# Substitutions in a minibinder against a Nudix hydrolase domain-containing protein

The target was a Nudix hydrolase domain-containing protein, possibly just one domain of it. The site combined a helical surface with neighbouring strands and loops, and mixed hydrophobic side chains with charged ones.

Target sequence: MATPDFVLALRAKIGTDPLWLPGAIAVVCKDDLVLMVRRSDTGAWTPVTGIIDPGEQPAAAAVRETLEETGVVADPIRLASVDVSGEVVYPNGDRTRFVDLTFRLAWVSGEPYPADGENTEARWFPRDALPEMTAEMRTRVDAGLSDEVSARFKTSPPD

Starting minibinder, 64 residues: SKIEDVKELIEMYEKEGDEVKEPEAYAIFKRIFPNGKLTYMPFDAKLMLKILRHELAELEKEAQ

Every structure and every effect on binding described here was computed, and none was measured.

## Step 1: K37N

K37N, in a binder loop, scored above the starting design and was kept. The lysine had only grazed target D75, whereas the asparagine formed a backbone hydrogen bond with this strand residue. Binder Y40 also gained contact with target V63, while binder E55 lost its hydrogen bond to target S109. Backbone bonds need no particular side chain, so the benefit may have come from how the loop settled.

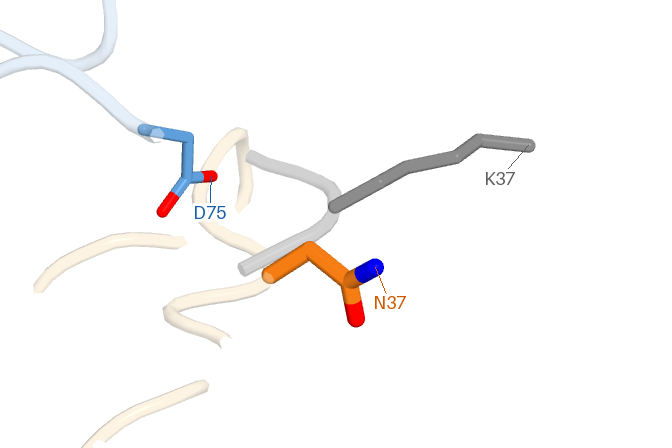
K37N beside target D75, with the old side chain gray, the new one orange and the target blue. These views use one predicted model apiece and draw its polar contacts as dashes; some don't hold up in repeat predictions, and the text doesn't count them.

## Step 2: N35F and E58Y

Together, N35F in a loop and E58Y in helix 3 scored far below the best design so far and were dropped. Binder N35 had lightly touched target W107 and V108, and binder E58 had brushed target Y113. The variant could not be placed reliably. Aromatic rings may have crowded these margins, but neither was tested alone.

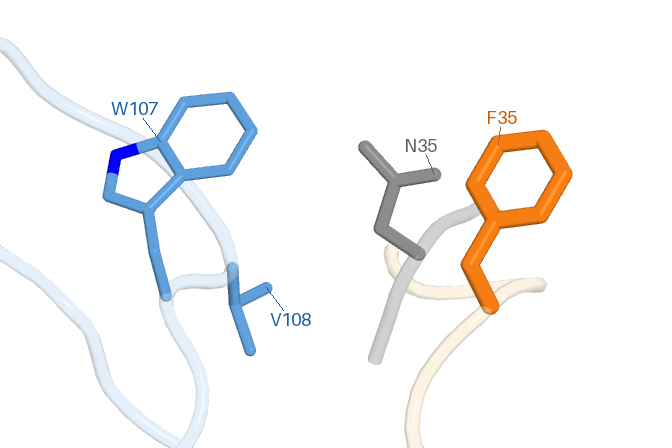
N35F with target W107 and V108.

## Step 3: L38I, D44N and K50N

This combination, L38I, D44N and K50N, scored far below the best design so far. Binder loop residues L38 and D44 had made only slight contact, while K50 in helix 3 had rested on target R64 and L67 and formed a salt bridge with target E68. Asparagine offers less reach and no charge, but without a dependable pose the cause stayed unresolved.

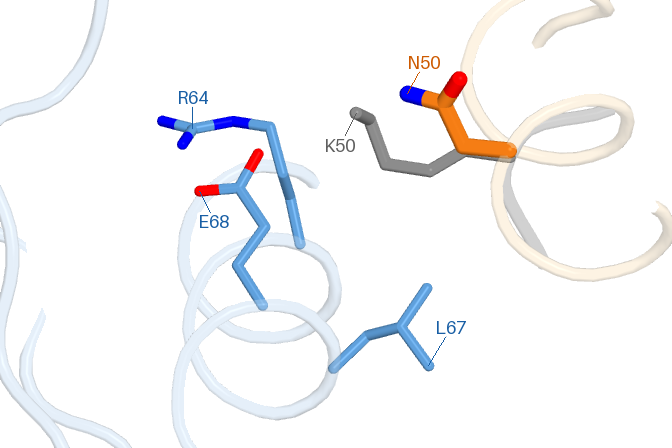
K50N laid onto the earlier pose, with target R64, L67 and E68.

## Step 4: I51L

I51L, in helix 3, scored far below the best design so far. The isoleucine had nestled against target L67 and V73, and the variant had no convincing placement. Leucine is just as large but branches farther from the backbone, which suggested that this hydrophobic patch was sensitive to shape.

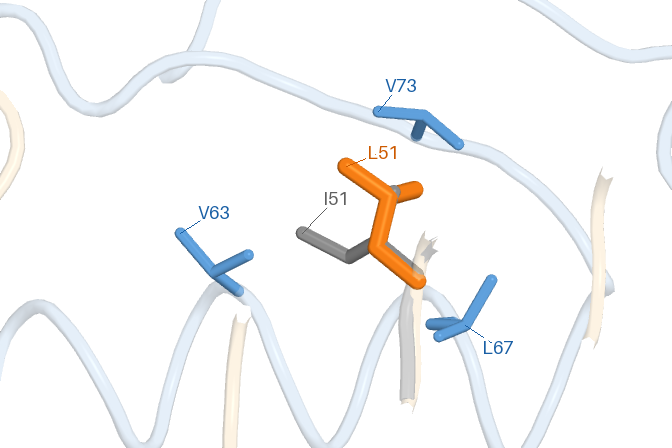
I51L laid onto the earlier pose, with target V63, L67 and V73.

## Step 5: N35D, Y40I and E55D

With N35D, Y40I and E55D, the design scored far below the best so far. The ring of binder Y40 had covered target V63 and P76, whereas binder N35 and E55 had been marginal contacts. Losing the ring was a plausible cause, though the new pose was uncertain and either aspartate could have contributed.

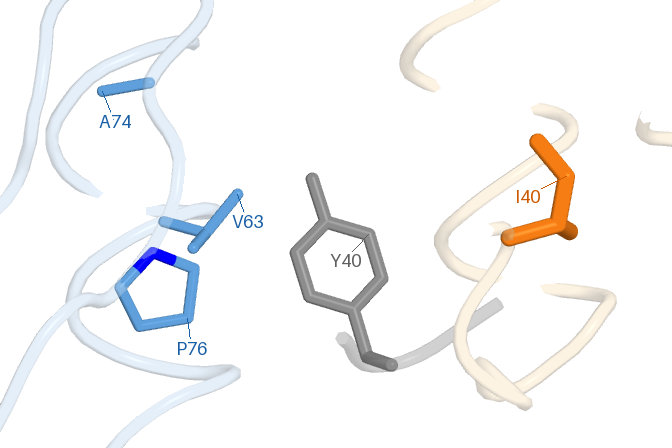
Y40I laid onto the earlier pose, with target V63, A74 and P76.

## Step 6: G36P

The loop substitution G36P scored far below the best design so far. The glycine had scarcely reached target D75 and V108, and no trustworthy pose emerged with proline. Proline restricts the backbone and may have prevented the loop from taking the shape that fitted the site.

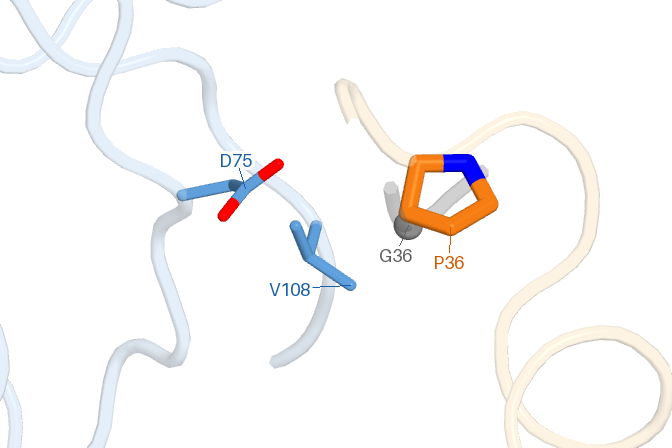
G36P with target D75 and V108.

## Step 7: T39V and H54A

Pairing T39V with H54A gave a design that scored far below the best so far. Binder T39 had skimmed target D75 and P76 from the loop, and binder H54 had leaned on target L67 from helix 3. Alanine probably gave up that packing, but the variant's position was unclear and valine's share unknown.

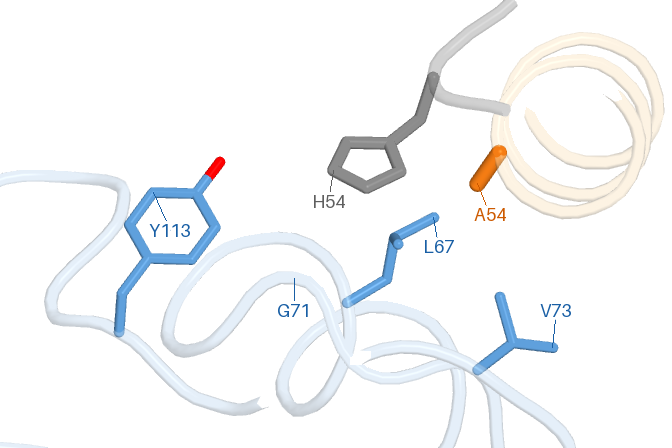
H54A with target L67, G71, V73 and Y113.

## Step 8: S1D, N37K and L38N

S1D, N37K and L38N scored below the best design so far and were not kept. Binder position 1 stayed out of steady contact, and the restored K37 retained the backbone hydrogen bond to target D75, showing that this bond did not require asparagine. Binder N38 lost leucine's light contact with target A74 and D75. Binder F43 settled onto target A60, V63 and P76 as binder Y40 left that valine, suggesting a less favorable loop arrangement.

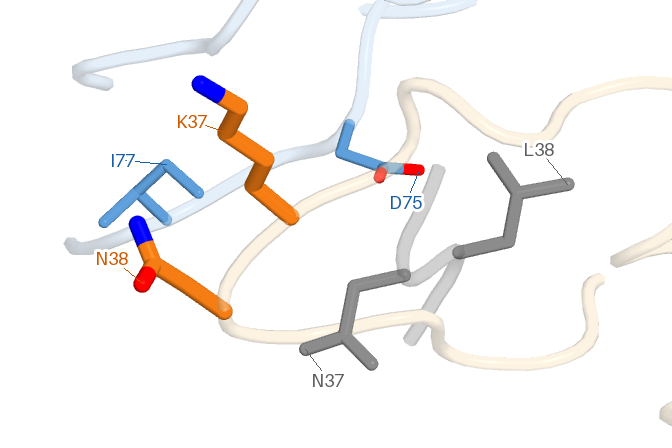
N37K and L38N with target D75 and I77, the old binder laid onto the new pose.

## Step 9: Y40F

Y40F scored about level with the best design so far and was not adopted. Phenylalanine kept the loop's contact with target P76 but lost the one with target V63. The tyrosine hydroxyl appeared to add little at this stage.

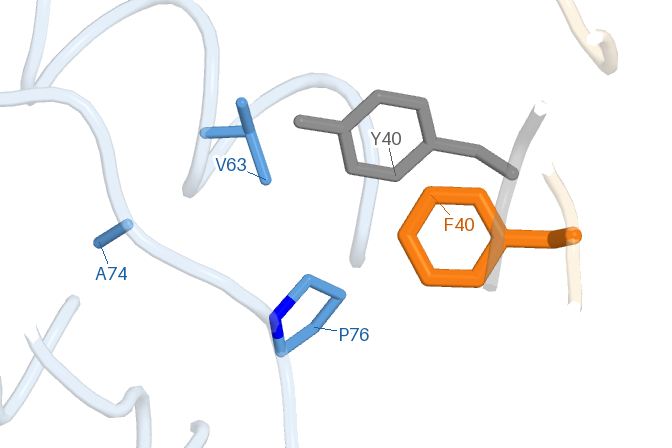
Y40F with target V63, A74 and P76.

## Step 10: M41Y and D44N

The loop substitutions M41Y and D44N scored above the best design so far, and both were carried forward. The methionine had made no lasting contact. Tyrosine lay against target V63 and formed hydrogen bonds with target D75 and the backbone of target A74. A ring bearing a hydroxyl suits such a boundary between hydrophobic and polar surfaces. Binder position 44 only grazed target A60 before and after, so tyrosine seemed the likelier contributor, although it was never tested alone.

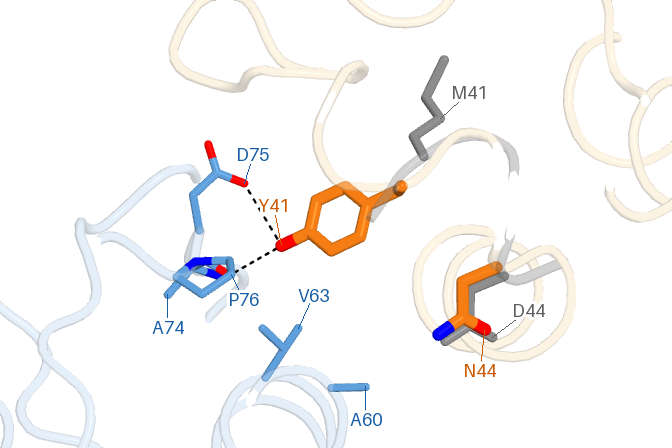
M41Y and D44N with target A60, V63, A74, D75 and P76.

## Step 11: F33Y

With F33Y, the design scored far below the best so far. The phenylalanine had pressed against target V108 and S109 from a binder loop, and the variant could not be positioned with confidence. The added hydroxyl may have lacked room or a hydrogen-bonding partner.

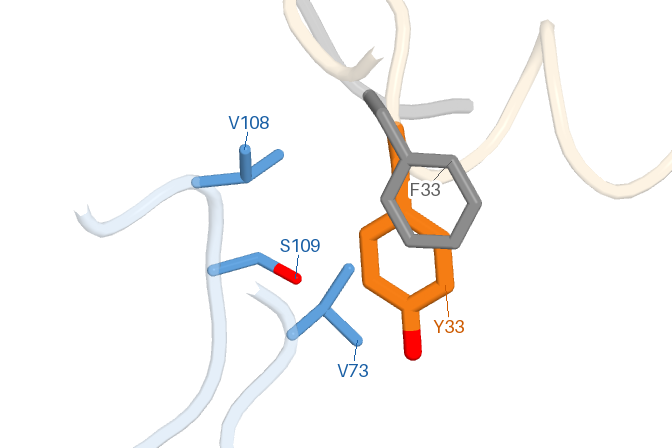
F33Y with target V73, V108 and S109.

## Step 12: Y26E

Y26E, in helix 2, scored above the best design so far and was retained. Neither side chain touched the target consistently, although binder Y40 gained packing against target I77. Contacts at the substituted position did not explain the gain, which was presumably indirect.

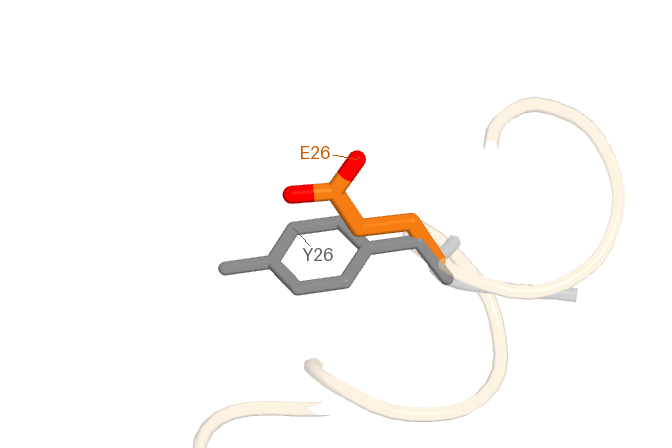
Y26E, with no target residue near enough to draw.

## Step 13: G36E, N37T and K50E

Combined, G36E, N37T and K50E scored far below the best design so far. Binder E50 still lay against target R64, L67 and E68, but the salt bridge to that glutamate became a close approach of negative charges. Binder E36 met target V108, and the backbone hydrogen bond to target D75 passed from binder position 37 to T39 amid other changes in loop packing. Both repulsion and loop rearrangement could have been costly.

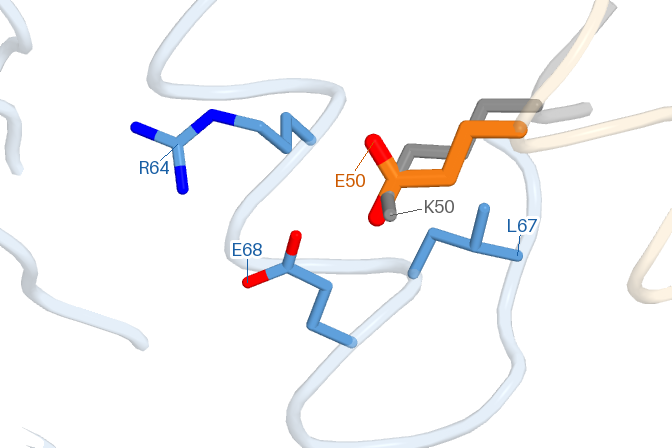
K50E with target R64, L67 and E68.

## Step 14: K50L

K50L scored about the same as the best design so far, and lysine stayed. Leucine preserved the packing against target R64 and L67 while losing contact with target E68. The salt bridge therefore seemed dispensable when a hydrophobic side chain filled the space.

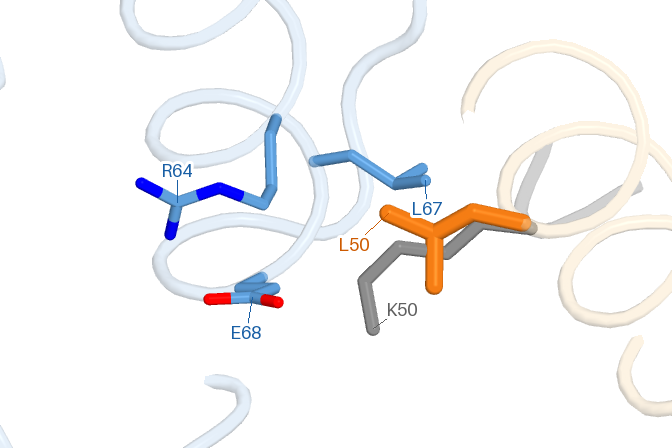
K50L with target R64, L67 and E68.

## Step 15: F33M and E55L

The variant carrying F33M and E55L scored far below the best design so far. Binder F33 had covered target V73, V108 and S109, whereas methionine only brushed V108. The pose shifted, with binder L55 and H54 meeting target V73. Binder N35 lost its packing on target V108, and target D75 lost both its backbone bond with binder N37 and its packing with binder Y40. The new helix contacts apparently could not make up for those lost along the loop.

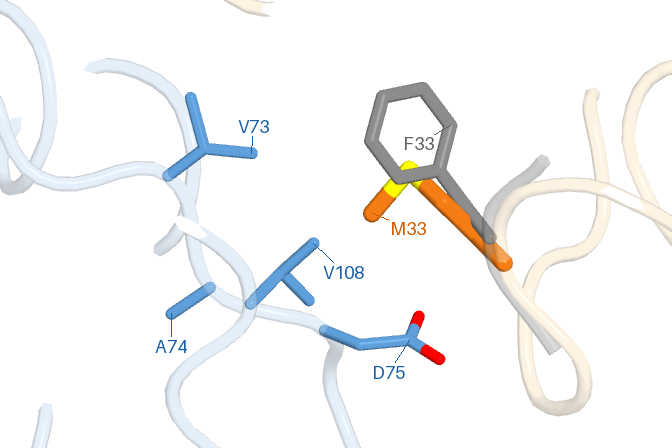
F33M with target V73, A74, D75 and V108, the old binder laid onto the new pose.

## Step 16: E19K, T39S and F43G

E19K, T39S and F43G, all in loops, scored above the best design so far and were kept. None of these positions held a stable target contact before or after, and binder K50 lost its packing against target L67. The contacts offered no explanation for the improvement.

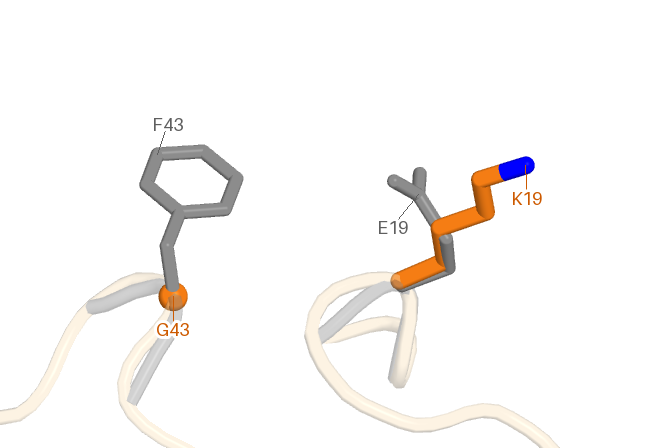
E19K and F43G, with no target residue near enough to draw.

## Step 17: K50L

On this updated background, K50L scored roughly even with the best design so far and was not adopted. Leucine kept the contact with target R64 and exchanged the salt bridge to target E68 for packing against target L67. As in step 14, the two chemistries appeared interchangeable.

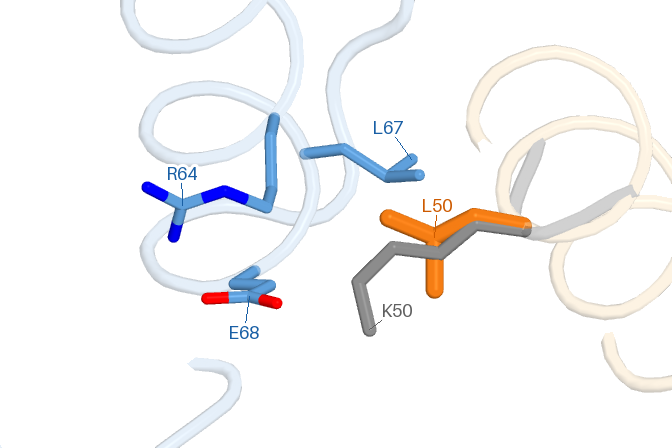
K50L beside target R64, L67 and E68.

## The final design

The best design overall came from step 16 and scored far above the start, with a confidently predicted interface. It carried E19K, Y26E, K37N, T39S, M41Y, F43G and D44N.

Final sequence: SKIEDVKELIEMYEKEGDKVKEPEAEAIFKRIFPNGNLSYYPGNAKLMLKILRHELAELEKEAQ

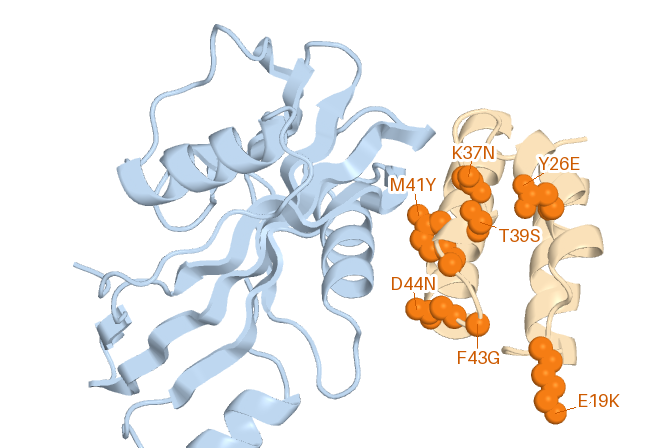
The final complex, with the target pale blue, the binder pale orange and side chains that differ from the start as orange spheres.

## What this target wanted from a binder

The predictions favored an aromatic-rich loop along the target's strands. Binder F33 sat on target V108 and S109, and phenylalanine fared best there. Binder Y40 lay across target D75, P76 and I77, and phenylalanine was a comparable alternative when tried. Binder Y41 combined packing on target V63 with hydrogen bonds to target A74 and D75. Asparagine was preferred at binder position 37, with a backbone bond to target D75.

Binder helix 3 supplied most of the remaining interface. Its L47, never varied, covered target A60, V63 and R64, and its H54 met target L67 and G71. The predictions favored isoleucine at binder position 51, against target V73, and either lysine or leucine at position 50.

The clearest substitutions to avoid were F33Y, G36P and I51L, each predicted to be very costly alone. Glutamate or asparagine at binder position 50, and removal of the rings at 33, 40 or 54, were also disfavored, though only in combination with other substitutions.